The target is an AsnC family transcriptional regulator from the Terrabacteria group.

Target sequence: MITAFVLIRARGDRIAALGEAIAELPQVAEVYSVTGPFDLVALLRLQDLEELDDAVTQGILALEGVERTETLLAFRAYPKKLLDQGFALGGE

Starting nanobody, numbered sequentially along the chain: EVQLVESGGGVVQPGGSLRLSCAASGSTSHITVYYWYRQAAGIERELIATIFKVGLTSYVDSVKGRFTISRDNSENTMYLQMNSLRAEDTGLYYCAASAKRGVISRKYWGQGTLVTVSS

Modelled complex:
């Protein structure tokens, strides 16, 4: 499972419609409107890097009103830890 | 499980029109995106049109202005209206659909319908 963040600049009158459509794409888990130099951020979950071309080039960039994207590929996650040692001490 | 069945392919002269249909059946309530792909002999399958549940569409440049994708969610059917057909539009046309349930997604494919554009 590969995680990527796609930063999206869009025409102002298209942002909400684009956010809804992008959220429908199979590789997209979440979409947010954000402050700063980009308008939307999409969180992607990918099986392989080939899916990135499908999601970004053929999915997101193909939509009218998307002006540019920047993709940040995640290579390490820092999830909140569970109490694993509690399970081990309890015999499970 | 989703099943997709295409229909409407056939032989047409250059400049002619065809309307393809894709009927979805089975567990259709989670379908979000429908697609049309085409494959000419000796060429990789190419995405040509997409329609989202919210109604937005996208097209590759080679079909823009000539092809129109649409969907009827009440009948779980998607269409491709093809106008101004050219010889290079000849190929096998596939319907595809993505279903999304939370973080799990799956893509389904039809068997294809043949479109031949020849004089």
């Amino acid at each position: 499972m590969i995680t990527a963040f796609v930063l999206i600049r869009a025409r102002g009158d298209r942002i909400a419609a684009l956010g809804e459509a992008i959220a429908e794409l199979p590789q997209v888990a979440e979409v947010y409107s954000v402050t700063g130099p980009f308008d939307l951020v999409a969180l992607l979950r990918l099986q392989d890097l080939e899916e990135l071309d499908d999601a970004v080039t053929q999915g997101i960039l193909a939509l009218e009103g998307v002006e540019r994207t920047e993709t940040l590929l995640a290579f390490r996650a820092y999830p909140k830890k569970l109490l694993d040692q509690g399970f081990a001490l309890g015999g499970e | 499980e989703v099943q997709l069945v295409e229909s409407g392919g056939g032989v047409v002269q250059p400049g002619g029109s065809l309307r393809l249909s894709c009927a979805a059946s089975g567990s259709t309530s989670h379908i979000t995106v429908y697609y049309w792909y085409r494959q000419a002999a000796g060429i990789e399958r190419e995405l040509i049109a997409t329609i989202f549940k919210v109604g937005l569409t996208s097209y590759v440049d080679s079909v823009k202005g000539r092809f129109t994708i649409s969907r009827d969610n009440s009948e779980n059917t998607m269409y491709l209206q093809m106008n101004s057909l050219r010889a290079e539009d000849t190929g096998l046309y596939y319907c595809a659909a993505s279903a999304k349930r939370g973080v799990i997604s799956r893509k389904y494919w039809g068997q294809g319908t043949l479109v031949t554009v020849s004089s």

All structures and binding effects described here are computed, not measured.

Q: What happens when serine 58, in the binder's CDR2, changes to threonine?

A: The modelled interface improves, and this variant becomes the parent sequence, the base for further replacements. Ser58 rests against target Ala62, whereas Thr58 reaches both Ala62 and Leu63. Binder Leu56 also gains contact with Leu63. Threonine's extra methyl group probably suits this nonpolar patch.

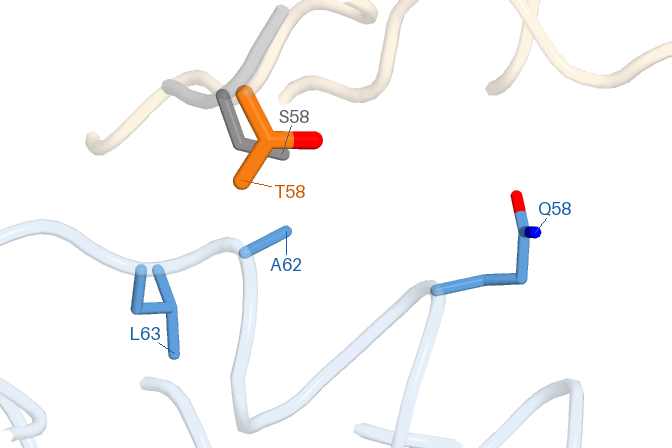
Serine 58 to threonine near target Gln58, Ala62 and Leu63, with the old side chain gray, the new one orange and target residues blue. Dashes in these pictures mark polar contacts in a single prediction; some don't hold up in repeat predictions, and the text doesn't count them.

Q: How does the binder fare with threonine 32 to tyrosine in CDR1 and valine 103 to tyrosine in CDR3?

A: It is far less likely to bind, by the model. In the parent sequence, Thr32 lies against target Glu24 and hydrogen bonds to its backbone, while Val103 touches target Ala29. The variant cannot be placed reliably. Either ring might crowd the interface, and neither is kept.

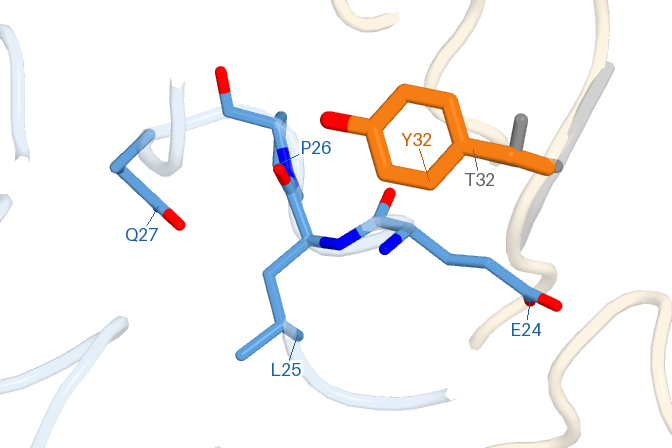
Threonine 32 to tyrosine, overlaid on the parent's pose near target Glu24 and Pro26.

Q: What follows from phenylalanine 52 to tyrosine and threonine 58 to valine in CDR2, with serine 98 to phenylalanine in CDR3?

A: The set is predicted to be strongly deleterious and is dropped. Phe52 normally sits among target Ala21, Glu24, Leu25 and Leu63, Thr58 meets target Ala62 and Leu63, and Ser98 meets target Pro26. No dependable complex emerges, so the added hydroxyl at 52, lost hydroxyl at 58 and bulk at 98 all remain suspects.

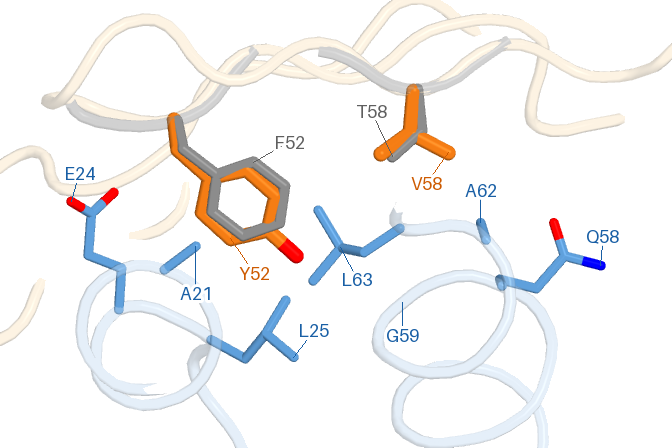
Phenylalanine 52 to tyrosine and threonine 58 to valine, overlaid on the parent's pose near target Leu25, Ala62 and Leu63.

Q: What is the effect of valine 33 to alanine in CDR1?

A: The modelled interface deteriorates sharply, so valine stays. Val33 presses against target Glu24, and with alanine the binding arrangement is uncertain. Valine's methyl groups probably supply needed packing, since even a charged residue such as glutamate offers nonpolar surface.

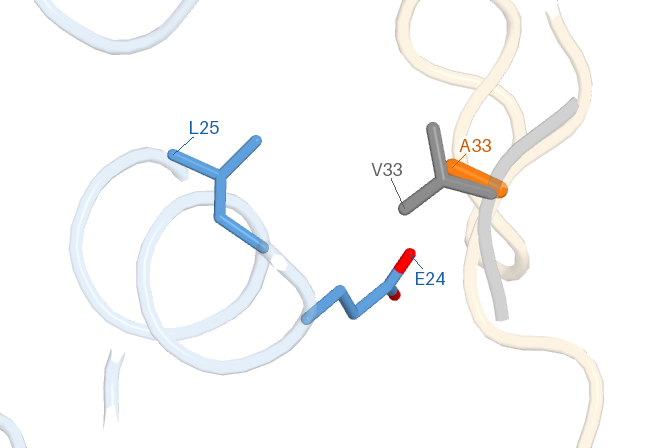
Valine 33 to alanine, overlaid on the parent's pose beside target Glu24 and Leu25.

Q: How does CDR2 respond to phenylalanine 52 to tyrosine, leucine 56 to phenylalanine and threonine 58 to lysine?

A: Binding becomes much less likely, by the model, and the parent sequence stands. The original residues together cover target Ala21, Glu24, Leu25, Ala62 and Leu63, while the variant has no trustworthy placement. Added bulk and charge may fit this mostly nonpolar surface poorly, though no single replacement can be blamed.

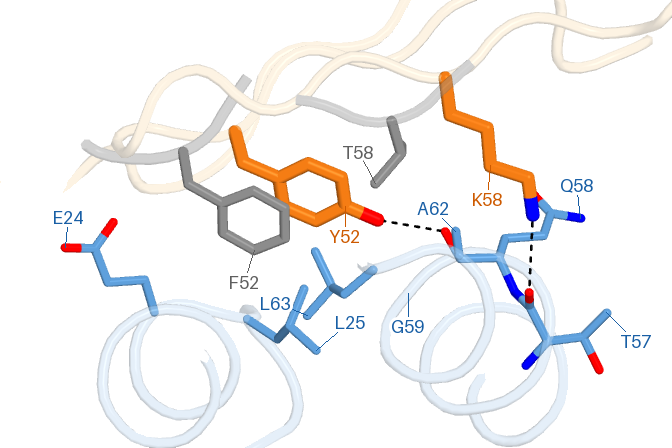
Phenylalanine 52 to tyrosine and threonine 58 to lysine, with target Leu25, Ala62 and Leu63.

Q: What does serine 98 to leucine do on its own in CDR3?

A: It is predicted to be highly deleterious and is not kept. Serine fits against target Pro26, but leucine leaves the binder without a reliable position. A nonpolar group generally suits a proline ring, so the likelier difficulty is leucine's reach or shape.

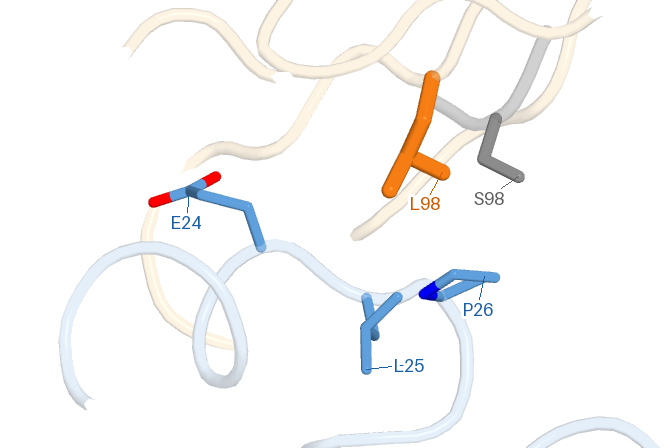
Serine 98 to leucine, with target Glu24, Leu25 and Pro26.

Q: What about serine 98 to valine, together with tyrosine 34 to methionine in CDR1?

A: The pair is predicted to be beneficial, and both enter the parent sequence. Val98 keeps the contact with target Pro26, and neither residue at 34 touches the target steadily. Binder Lys100 gains packing against target Glu24, while Val54 loses its packing there and Leu56 leaves target Ala21. Compact valine plausibly suits the proline, but an indirect contribution from Met34 cannot be excluded.

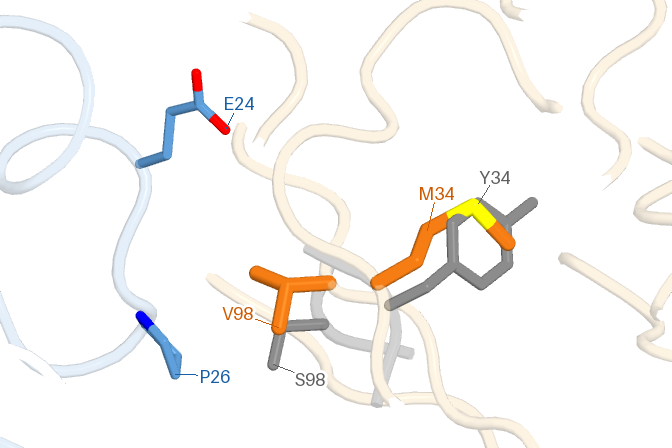
Serine 98 to valine and tyrosine 34 to methionine, with target Glu24 and Pro26.

Q: What comes of valine 33 to tyrosine in CDR1 and lysine 100 to methionine in CDR3?

A: The variant is much less likely to bind, by the model, and is set aside. Both original residues touch target Glu24, and Lys100 hydrogen bonds to the backbone of target Ala23, Leu25 and Val28. The new contacts cannot be assigned with confidence. Methionine lacks lysine's hydrogen-bond donor, and tyrosine may be too large at 33.

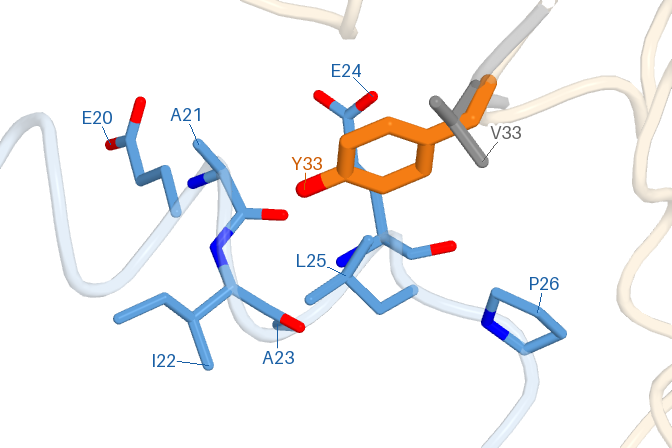
Valine 33 to tyrosine, overlaid on the parent's pose along target Glu20 to Pro26.

Q: What happens when phenylalanine 52 to tyrosine is the round's only replacement?

A: The modelled interface deteriorates greatly, and Phe52 remains. Tyr52 still touches target Leu25 and Leu63 but loses Ala21 and Glu24. In this parent sequence, accommodating the hydroxyl appears to draw the ring away from that helix.

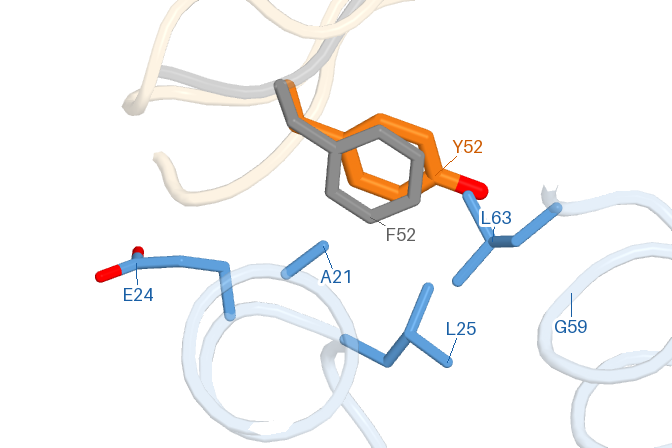
Phenylalanine 52 to tyrosine, with target Ala21, Glu24, Leu25 and Leu63.

Q: How do phenylalanine 52 to arginine in CDR2 and lysine 100 to leucine in CDR3 perform?

A: Together they are predicted to be severely deleterious, and neither is retained. No convincing complex is found. Arginine brings charge to where the ring meets target Ala21, Leu25 and Leu63, and leucine cannot reproduce lysine's hydrogen bonds to the target backbone. Either change could account for the result.

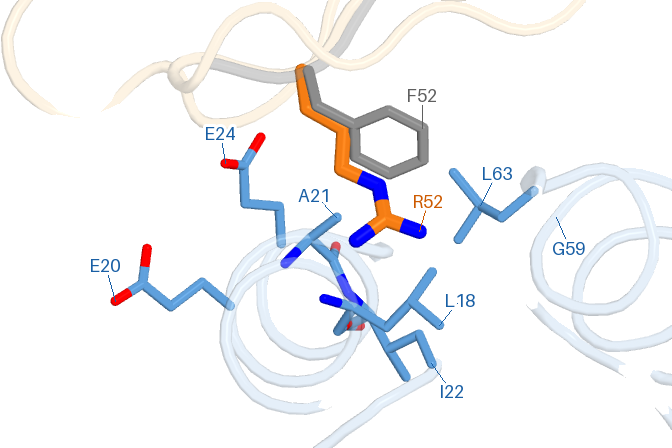
Phenylalanine 52 to arginine, overlaid on the parent's pose near target Ala21, Glu24 and Leu63.

Q: What results from valine 33 to alanine in CDR1, with phenylalanine 52 to valine and valine 54 to glutamine in CDR2?

A: The model makes binding far less likely, so the parent sequence is unchanged. All the original residues engage target Glu24, but the variant sits differently. Ala33 only grazes target Thr57, Val52 meets target Gln58, and Gln54 has no stable partner. Smaller side chains at 33 and 52 may remove packing that holds the original orientation.

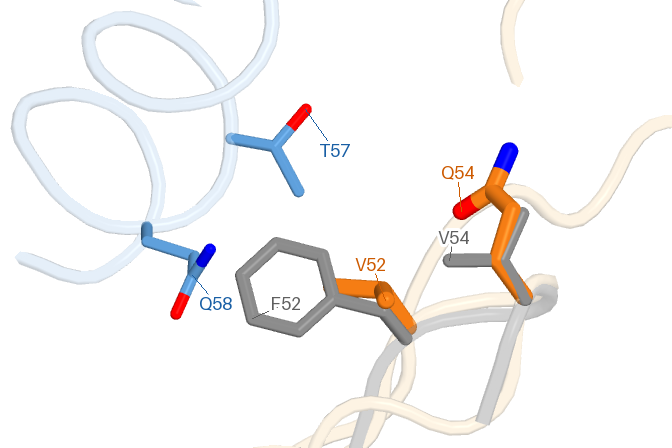
Phenylalanine 52 to valine and valine 54 to glutamine, with the parent overlaid on the variant's pose near target Thr57 and Gln58.

Q: What is the effect of leucine 56 to aspartate in CDR2, with alanine 99 to serine and valine 103 to glycine in CDR3?

A: The modelled interface improves, and all three are carried forward. Leu56 touches target Ala17 and Leu63, whereas Asp56 keeps Leu63 and forms a salt bridge with target Arg14. Positions 99 and 103 have no steady target contact before or after this round. The charge pair is the most visible explanation, although it is not tested alone.

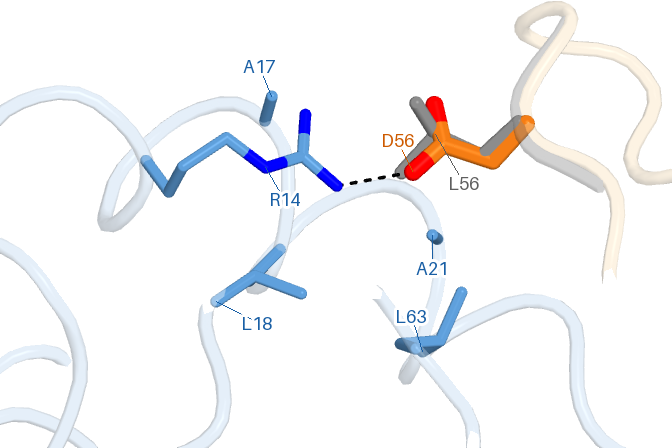
Leucine 56 to aspartate, with target Arg14, Ala17 and Leu63.

Q: How does this parent sequence respond to phenylalanine 52 to tyrosine in CDR2 and valine 98 to isoleucine in CDR3?

A: The pair is predicted to be about neutral and is not adopted. Tyr52 preserves the contacts with target Ala21, Glu24, Leu25 and Leu63, and Ile98 stays on target Pro26. Tyrosine's cost thus seems to depend on context. The contacts do not reveal whether Ile98 or the previous round's replacements make the difference.

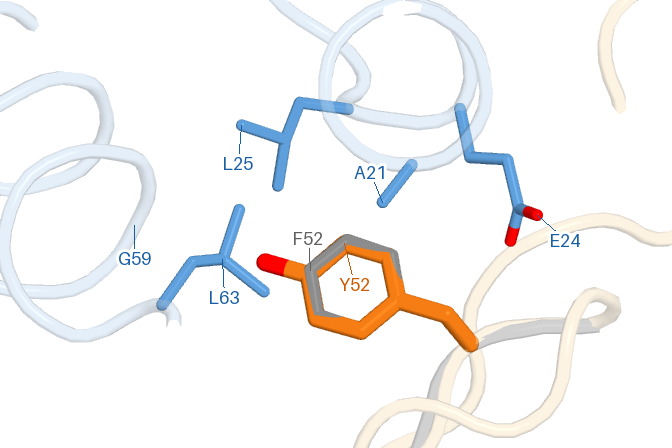
Phenylalanine 52 to tyrosine, shown with target Ala21, Glu24, Leu25 and Leu63.

Q: What follows from phenylalanine 52 to leucine and aspartate 56 to glutamate, both in CDR2?

A: The modelled interface deteriorates markedly, and both are discarded. Leu52 keeps target Ala21 and Glu24 but loses Leu25 and Leu63. Glu56 retains the salt bridge to target Arg14 but also loses Leu63. Binder Val33, Leu47 and Val54 lose their packing against target Glu24, Gln58 and Ala21, respectively. The charge pair apparently cannot compensate for a looser fit.

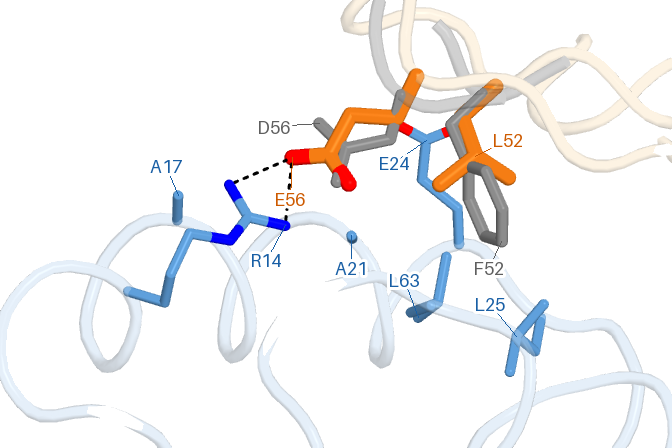
Phenylalanine 52 to leucine and aspartate 56 to glutamate, with target Arg14, Ala21, Glu24 and Leu63.

Q: What about threonine 32 to lysine in CDR1, with valine 98 to leucine and serine 105 to glutamate in CDR3?

A: This combination is far less likely to bind, by the model, and is not kept. In the parent sequence, Val98 and Ser105 lie against target Pro26, and Thr32 and Ser105 hydrogen bond to the target backbone at Glu24 and Pro26, respectively. The variant's placement is unresolved. Longer side chains may disrupt these close contacts, consistent with the earlier result for Leu98 alone.

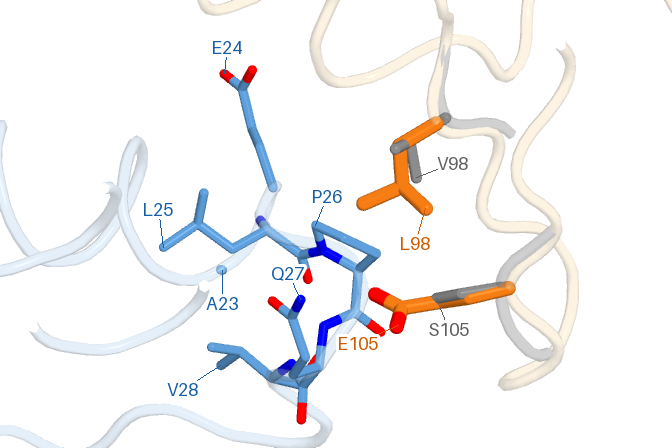
Serine 105 to glutamate and valine 98 to leucine, overlaid on the parent's pose along target Ala23 to Val28.

Q: How does the binder fare with valine 54 to threonine, aspartate 56 to asparagine and threonine 58 to serine in CDR2?

A: The predicted effect is strongly deleterious, and the parent sequence stays. The original residues engage target Ala21, Glu24, Arg14, Ala62 and Leu63. The variant binds in another orientation in the model, with no steady contact from Thr54 or Asn56 and with Ser58 just brushing target Gln58. Though each replacement is conservative, the combined loss of charge and nonpolar surface may be too much.

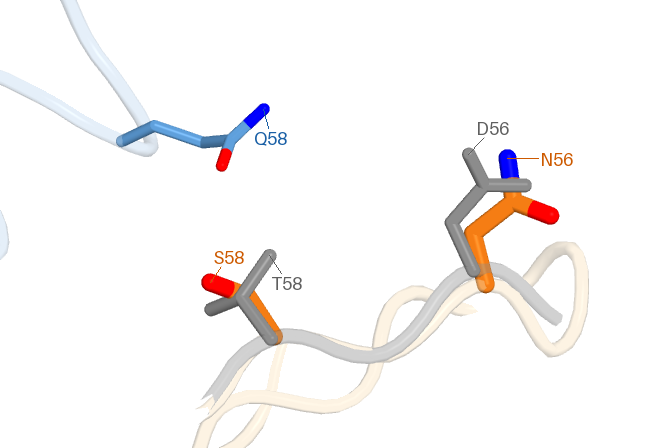
Threonine 58 to serine and aspartate 56 to asparagine, with the parent overlaid on the variant's pose near target Gln58.

Q: What happens with aspartate 56 to tryptophan and threonine 58 to aspartate in CDR2?

A: The modelled interface deteriorates steeply, so neither is adopted. Trp56 spreads over target Arg14, Ala17, Leu18, Ala21 and Leu63 but gives up the salt bridge. Asp58 loses target Leu63 and scarcely reaches Ala62, and binder framework residue Leu47 parts from target Gln58. Broader contact at 56 seemingly fails to offset the lost charge pair and a carboxylate beside a nonpolar patch.

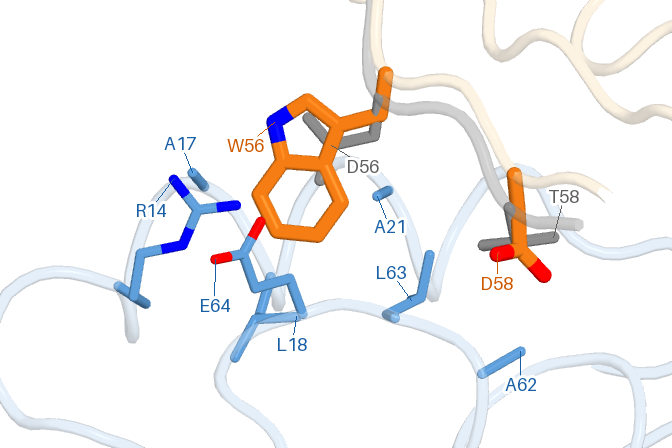
Aspartate 56 to tryptophan and threonine 58 to aspartate, with target Arg14, Leu18, Ala62 and Leu63.

The best design overall carries tyrosine 34 to methionine, leucine 56 to aspartate, serine 58 to threonine, serine 98 to valine, alanine 99 to serine and valine 103 to glycine. By the model, it is far more likely to bind than the starting nanobody, and its interface is predicted with confidence.

Final sequence: EVQLVESGGGVVQPGGSLRLSCAASGSTSHITVMYWYRQAAGIERELIATIFKVGDTTYVDSVKGRFTISRDNSENTMYLQMNSLRAEDTGLYYCAAVSKRGGISRKYWGQGTLVTVSS

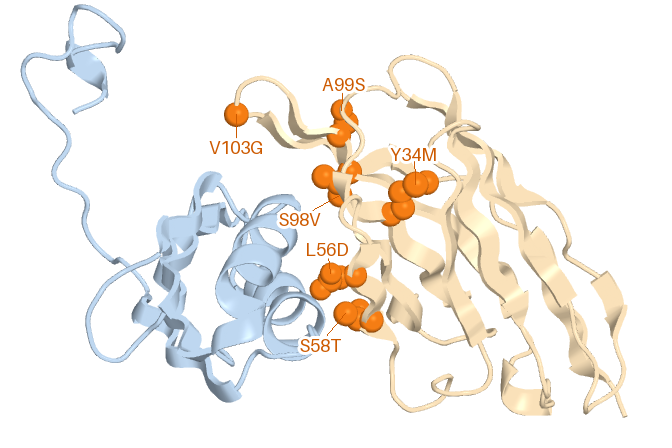
The whole final complex, with the target pale blue, the binder pale orange and side chains that differ from the start as orange spheres.

Against this target, the predictions favor a CDR2 that covers the nonpolar surface of target Ala21, Leu25, Ala62 and Leu63. That means an aromatic ring at binder position 52, most dependably phenylalanine, and threonine at 58. Aspartate at 56, favored as part of a group of replacements, pairs with target Arg14. The backbone of binder Lys53 and Val54 hydrogen bonds to target Glu24, and framework Leu47 rests on target Gln58.

Along target Ala23 to Val28, the predictions favor close packing and hydrogen bonds to the backbone. Binder Thr32, Lys100 and Ser105 supply those bonds, although none is varied alone. Valine suits position 33 against target Glu24, and a compact side chain branched near the backbone, such as valine or perhaps isoleucine, suits position 98 against target Pro26.

The clearest predicted liabilities are alanine at 33 and leucine at 98, along with tyrosine at 52 in some contexts. Combined replacements also argue, less directly, against nonaromatic residues at 52, losing the negative charge at 56, adding charge at 58, nonpolar residues at 100, and long side chains at 32 or 105.